# A nanobody on the helical surface of a plant 14-3-3 protein

The nanobody covered a helical surface of a 14-3-3 domain-containing protein from Euphyllophyta, where a largely aromatic and aliphatic stretch lay beside a cluster of polar and charged side chains. All structures and binding effects described here were computed, and none was measured.

Target sequence: MASSTKERENFVYTAKLAEQAERYEEMVDAMKNVAKLNVELTVEERNLLSVGYKNVVGARRASWRILSSIEQKEESKGNDVSVKRIKEYRNKVESELSNICTDIMTVIDEHLIPSCSGGEPSVFFYKMKGDYYRYLAEFKSGDERKEAADQSMKAYQVFFYLFVCFEAS

Starting nanobody (VHH): QVQLVESGGGLVQAGGSLRLSCGASGTSLIIYLMGWYRQASGKQRELVASILYLGKTVYADSVKGRFTISRDNAKNTVYLQMNSLKPEDTAVYYCKASIIEYDDVLDYWGQGTQVTVSS

A model of the two together, with the target as the first chain:
Amino acid sequence: MASSTKERENFVYTAKLAEQAERYEEMVDAMKNVAKLNVELTVEERNLLSVGYKNVVGARRASWRILSSIEQKEESKGNDVSVKRIKEYRNKVESELSNICTDIMTVIDEHLIPSCSGGEPSVFFYKMKGDYYRYLAEFKSGDERKEAADQSMKAYQVFFYLFVCFEAS
Amino acid sequence: QVQLVESGGGLVQAGGSLRLSCGASGTSLIIYLMGWYRQASGKQRELVASILYLGKTVYADSVKGRFTISRDNAKNTVYLQMNSLKPEDTAVYYCKASIIEYDDVLDYWGQGTQVTVSS
């Protein structure tokens, strides 16, 4: 028990250093190790986790928008070879986006929500689930986009319900 | 921009009923979390009732069984039916619409309508 407290402090310190060094994948890895301890996160730890993932996913969301814009431009010019090359690269970025979103939603479902005593911490994580399902919907199409949008809506409804329930009490 | 307009407030005797309405211009309320809040003189604003976009409702304990929140999507309007009114229900009642846009929760408030319950 005492060693897990020291271990936790070390991970949090690593996450803070990684943030300052702009090494966001390592920041995320450190905060995932905190989550895997299956303890209720503090406000600071939740924010570090959120900042880490927001930066990791944000970089890919920005790349995706740029590549999508370039793809549309080349398509309007009829440059089929360029469009194919851009699409292949965009697909690589989309794969990374899918992995990041699935990763955080898995961490939330398996470690974070189960370790909440309820209240504000669980509200935070249901909002996160809504956000990352929404990010999936930004680049998915067809049935996958609809499913992601539906899951985002469901997560946000849980978020609002919990939030309103606390206001009512 | 969402603009909310409350109506239906007024003076009513204890035991009476009022129906508050909240309408919107500029957007459809169907995708919003809608709520009624009230603020009595000298007190903090408190939640009265809320209705989620899938129809689930939440009530403060002090009004449960007496007040009913409902939504009419065709009229783009949310209602608060207030029955068995008590003097302690006297307050300014506000309509609130909440939505998540981008990464933020955005709240829009009406200007409020006065409800006064006399004994």

Numbering runs sequentially along each chain and follows no antibody scheme. In the starting model, the binder's CDR2 lay along target M153, Q157, Y161, V164 and C165, while CDR1 met F160 and V164. CDR3 reached target Y156, F159 and F160 and the polar cluster of K127, D131, R134 and Y135. Framework residues Y37 and L47 sat against target E167.

Each mutant was built on the current lead, meaning the best design so far, and compared with it. Mutations always refer to the binder.

## The CDR loops across the polar and aromatic patches

The first mutant combined L33E in CDR1 with D103V in CDR3, and predicted affinity decreased. L33 had rested on target F160 and V164, nonpolar neighbours poorly suited to a carboxylate. D103 had formed a salt bridge with target R134 and a hydrogen bond with Y135, neither available to a valine side chain. The mutant had no reliable pose, and either change could have been responsible.

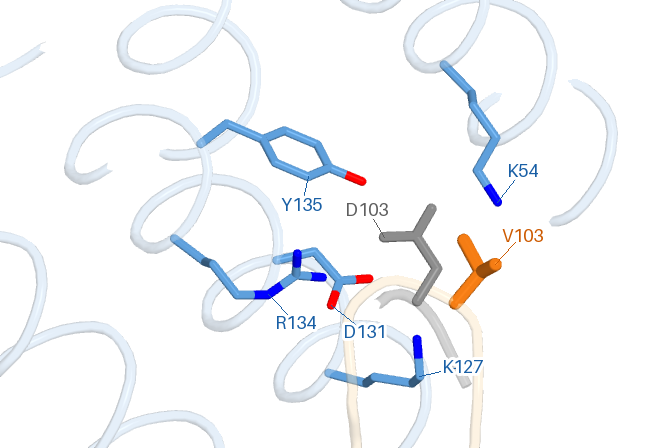
D103V laid onto the earlier pose near target K127, D131, R134 and Y135, with the old side chain gray, the new one orange and target residues blue. Only one of the repeated predictions is pictured each time, with dashes for its possible hydrogen bonds; the discussion ignores those that don't recur across predictions.

With L54G and K56R, both in CDR2, the modelled interface improved. Glycine gave up the leucine's contact with target Q157, while arginine lay against Y161 as lysine had. A flat guanidinium group can suit an aromatic ring, and glycine may have eased the loop's turn, but the contacts did not establish either explanation. Both mutations entered the current lead.

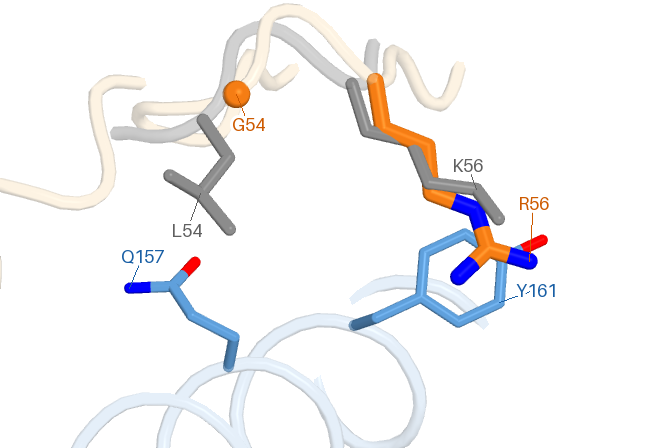
L54G and K56R with target Q157 and Y161.

Y59F in CDR2 together with V105Y in CDR3 was predicted to be very harmful. Y59 had only grazed target A168, and phenylalanine merely removed its hydroxyl. V105 had sat against target F159, where a tyrosine ring would need much more room. Crowding there was a plausible cause, although no dependable pose emerged to show it.

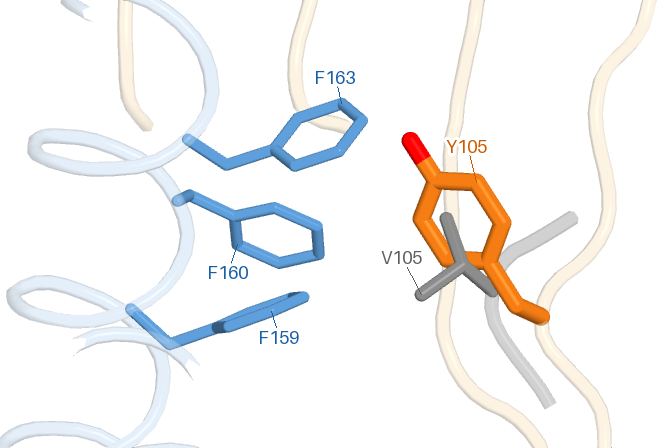
V105Y with target F159, F160 and F163.

## CDR2 along the helix from M153 to A168

The next mutant carried L52Y and Y53R, and its modelled interface deteriorated sharply, leaving the binder's placement uncertain. L52 had contacted target Q157 and Y161, and Y53 had covered M153 and Q157. Tyrosine may have been too bulky at 52, or arginine a poor substitute for a ring lying against methionine.

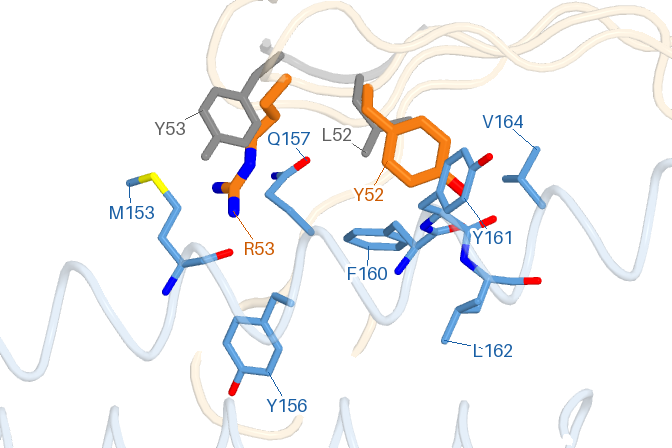
L52Y and Y53R laid onto the earlier pose near target M153, Q157, F160 and Y161.

R56K paired with V58F was expected to reduce affinity greatly. Lysine at 56 had already lain against target Y161 in the starting design, which made phenylalanine the likelier problem. V58 had nestled among target Y161, V164 and C165, a site that might not admit a ring. No trustworthy pose was available to check this.

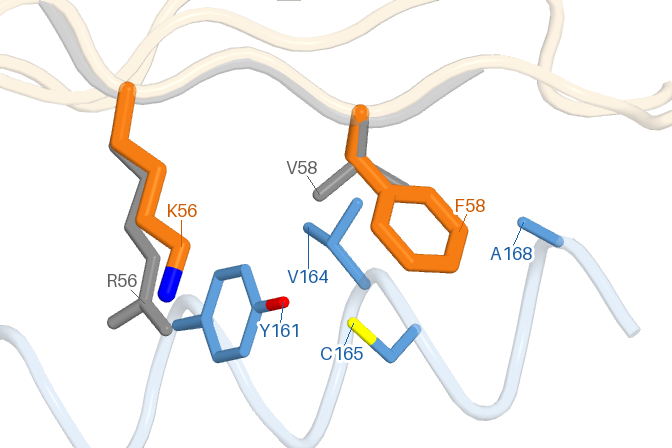
R56K and V58F laid onto the earlier pose near target Y161, V164 and C165.

## CDR3 and its partners in CDR2

Predicted affinity decreased steeply with Y59A and D103L, and the complex could not be modelled with confidence. Alanine removed a ring that had scarcely reached target A168. Leucine resembled aspartate in shape but could not pair with target R134 or accept a hydrogen bond from Y135. It would have relieved the like-charge approach to target D131, evidently without enough benefit to rescue the mutant.

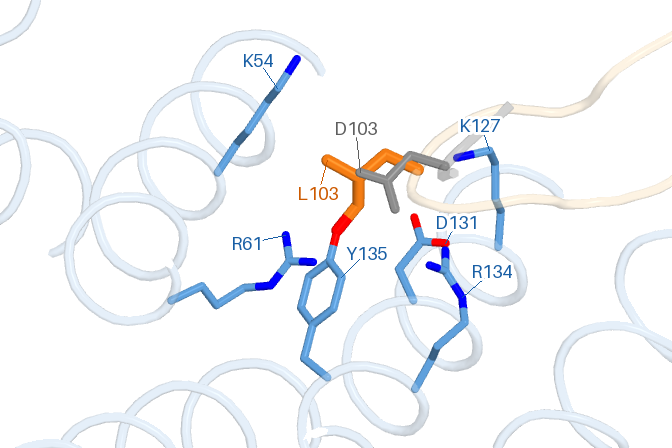
D103L with target K127, D131, R134 and Y135.

S50F in CDR2 and I99W in CDR3 were together expected to hurt badly. The small S50 had sat directly against target V164, whereas I99 had only brushed F160. Both replacements added large rings, which could have held the surfaces apart or disturbed the loops. The pose was too uncertain to tell.

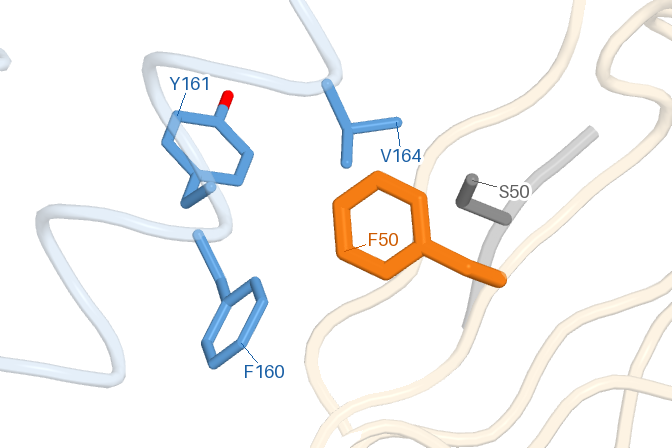
S50F with target F160, Y161 and V164.

For R56L with V58I, both in CDR2, the modelled interface deteriorated severely and no convincing pose remained. Leucine removed the charge and reach of the arginine beside target Y161. Isoleucine added a carbon where valine had already met Y161, V164 and C165. Greater hydrophobicity was therefore no guarantee of a better fit on this helix.

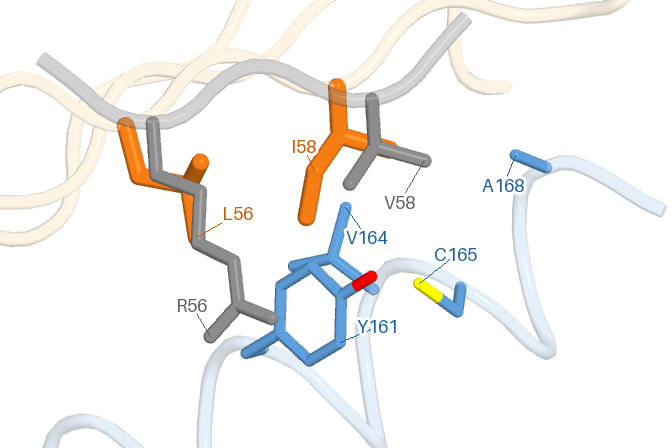
R56L and V58I with target Y161, V164 and C165.

Another mutant joined R56L to I100F in CDR3, a combination predicted to be strongly harmful. I100 had fitted against target Y156, F159 and F160, and a rigid ring might not fit where a branched chain did. However, R56L was shared with the previous mutant, which also lacked a reliable pose, so phenylalanine could not be blamed alone.

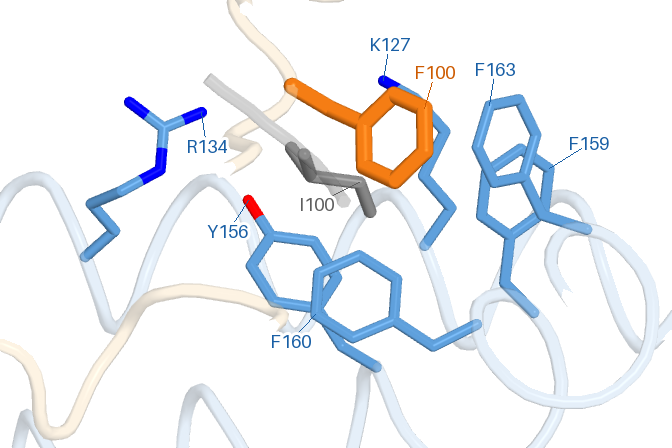
I100F with target Y156, F159 and F160.

V58P and Y59L, neighbours in CDR2, brought a large decrease in predicted affinity. Proline lacks a backbone NH and restricts the chain, so it may have distorted the strand that held V58 against target Y161, V164 and C165. Leucine replaced a tyrosine only marginally in touch with A168. The binder had no well-defined placement.

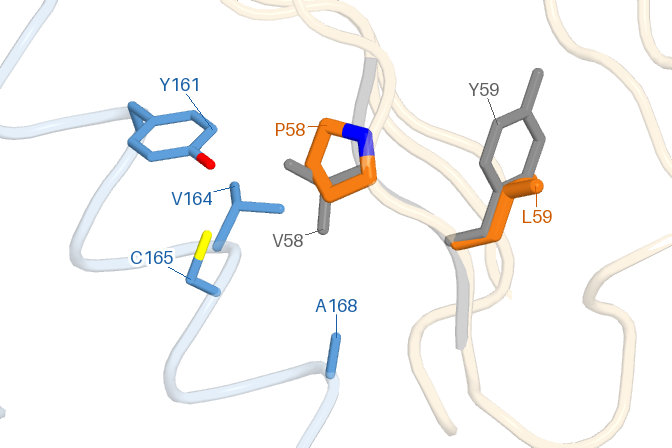
V58P and Y59L laid onto the earlier pose near target Y161, V164, C165 and A168.

The pair S50M and D103E was expected to reduce affinity substantially. Methionine put a long chain where serine had met target V164. Glutamate kept the negative charge but extended it, perhaps out of register with target R134 and Y135 or too near D131. With no credible pose, neither effect could be singled out.

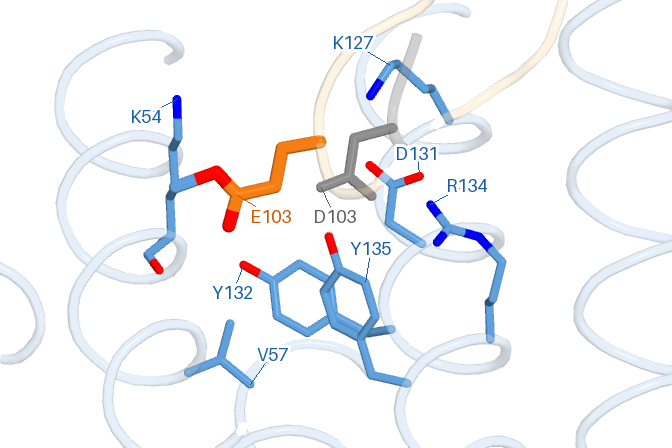
D103E with target K127, D131, R134 and Y135.

## The rim of the interface

R56G in CDR2 with D104E in CDR3 was expected to hurt. Glycine lost the arginine's contact with target Y161. D104 had only skimmed target K127, and glutamate made no lasting contact. Uncovering the Y161 ring was the more obvious loss, and so the likelier cause.

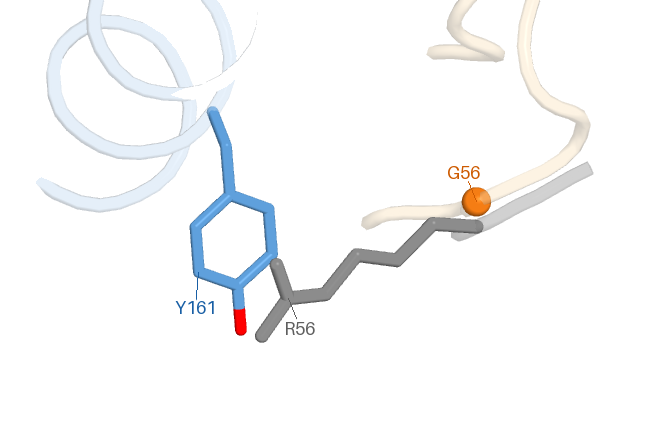
R56G with target Y161.

When D104E was combined with Y102H, also in CDR3, predicted affinity increased. Histidine grazed target R134 much as tyrosine had, and E104 again had no stable partner, so the contacts did not explain the gain. The result did show that E104 could be accommodated, adding to the suspicion on R56G in the previous mutant. Y102H and D104E both joined the current lead.

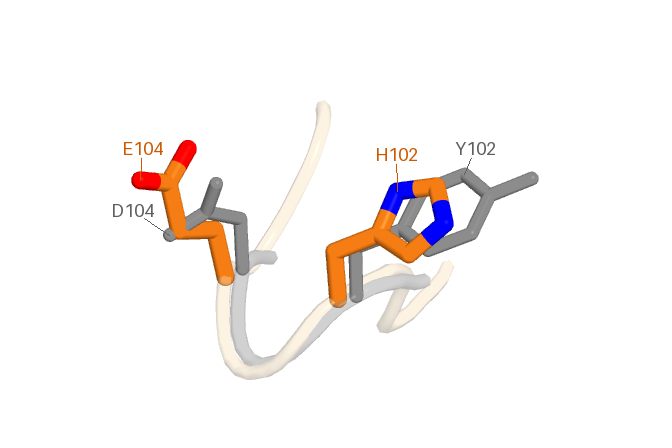
Y102H and D104E, with no target residue close enough to be drawn.

## CDR2 around Y161 and V164

V58I with Y59H was predicted to be harmful. Isoleucine still met target Y161 and V164 but no longer C165, and histidine lost the faint contact with A168. Isoleucine at 58 was thus compatible with a defined pose, which hinted that leucine at 56 had contributed to the larger drop when V58I accompanied R56L.

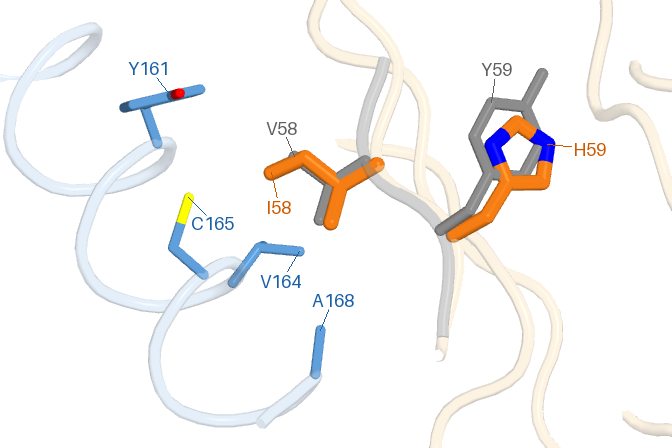
V58I and Y59H with target Y161, V164, C165 and A168.

With L52V in CDR2 and I99L in CDR3, the modelled interface improved greatly. In the current lead L52 had lain against target F160 and Y161, whereas valine met Q157 and Y161. L99, like I99, hardly reached F160.

The wider changes lay elsewhere. In CDR1, I30 gained contact with target M153, and Y32 with M153 and Y156. Meanwhile binder L47 lost touch with E167, V58 with C165, and I100 with F159. This suggested that the binder had settled toward the M153 end of the helix, perhaps helped by the shorter valine, though neither mutation was tried alone. Both were carried forward.

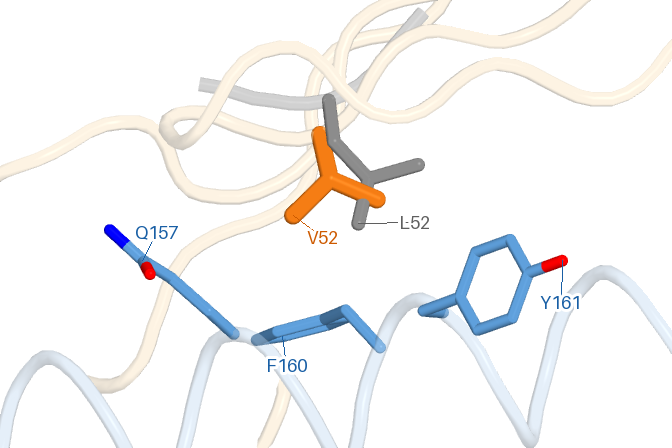
L52V with target Q157, F160 and Y161.

S50R and R56H, both in CDR2, were expected to hurt severely, and the pose became unreliable. Arginine placed a long, charged chain where serine had met the nonpolar target V164, while histidine shortened the side chain beside Y161. Every larger residue tried at 50 had come with a steep predicted decline, consistent with limited room, although each had a companion mutation.

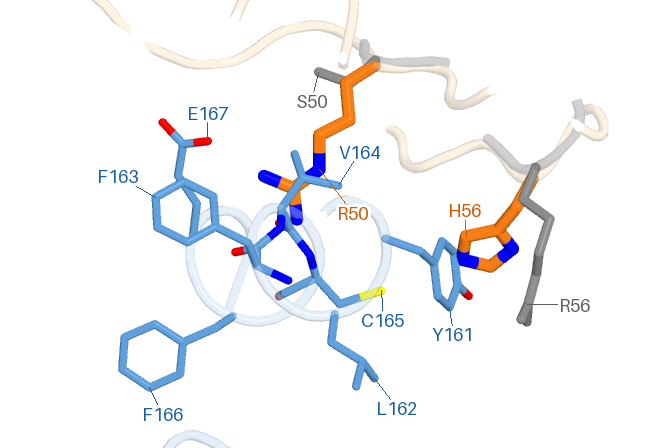
S50R and R56H laid onto the earlier pose near target Y161, V164 and E167.

## The complex as a whole

The best design carried L52V, L54G, K56R, I99L, Y102H and D104E. Its predicted affinity was far higher than that of the starting nanobody, and its interface was modelled with confidence.

Final sequence: QVQLVESGGGLVQAGGSLRLSCGASGTSLIIYLMGWYRQASGKQRELVASIVYGGRTVYADSVKGRFTISRDNAKNTVYLQMNSLKPEDTAVYYCKASLIEHDEVLDYWGQGTQVTVSS

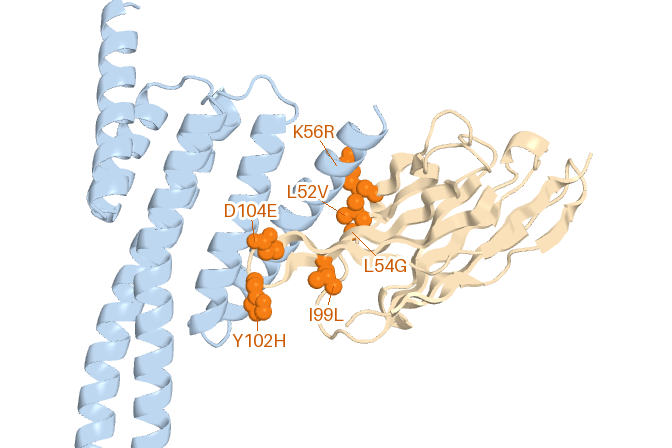
The final complex, with the target pale blue, the binder pale orange and side chains that differ from the start shown as orange spheres.

Because mutations came in pairs, the preferences at single positions remain inferences. The predictions favored compact nonpolar side chains along the target's hydrophobic helix: binder L33 on F160 and V164, V52 and V58 beside Y161, I100 on Y156 and F160, and V105 on F159 and F160. They also favored a small serine at 50 against V164 and a long, basic arginine at 56 against Y161. Toward one end, binder I30, Y32 and Y53 covered target M153. Toward the other, L47 met V164 and A168, and Y37 formed a hydrogen bond with E167.

At the polar cluster, the predictions favored keeping aspartate at 103, with its salt bridge to target R134, its hydrogen bond to Y135 and its backbone hydrogen bond to K127. Peripheral positions 54, 99, 102 and 104 accepted change, but every mutant that replaced the equally peripheral Y59 fared worse.

The predictions argued against added bulk at 50, 52, 58, 100 and 105, a charge at 33, proline at 58, shorter side chains at 56, and nonpolar or longer replacements at 103. Overall, they favored close-fitting side chains of modest size on the hydrophobic helix, with a short acidic side chain at the neighbouring polar cluster.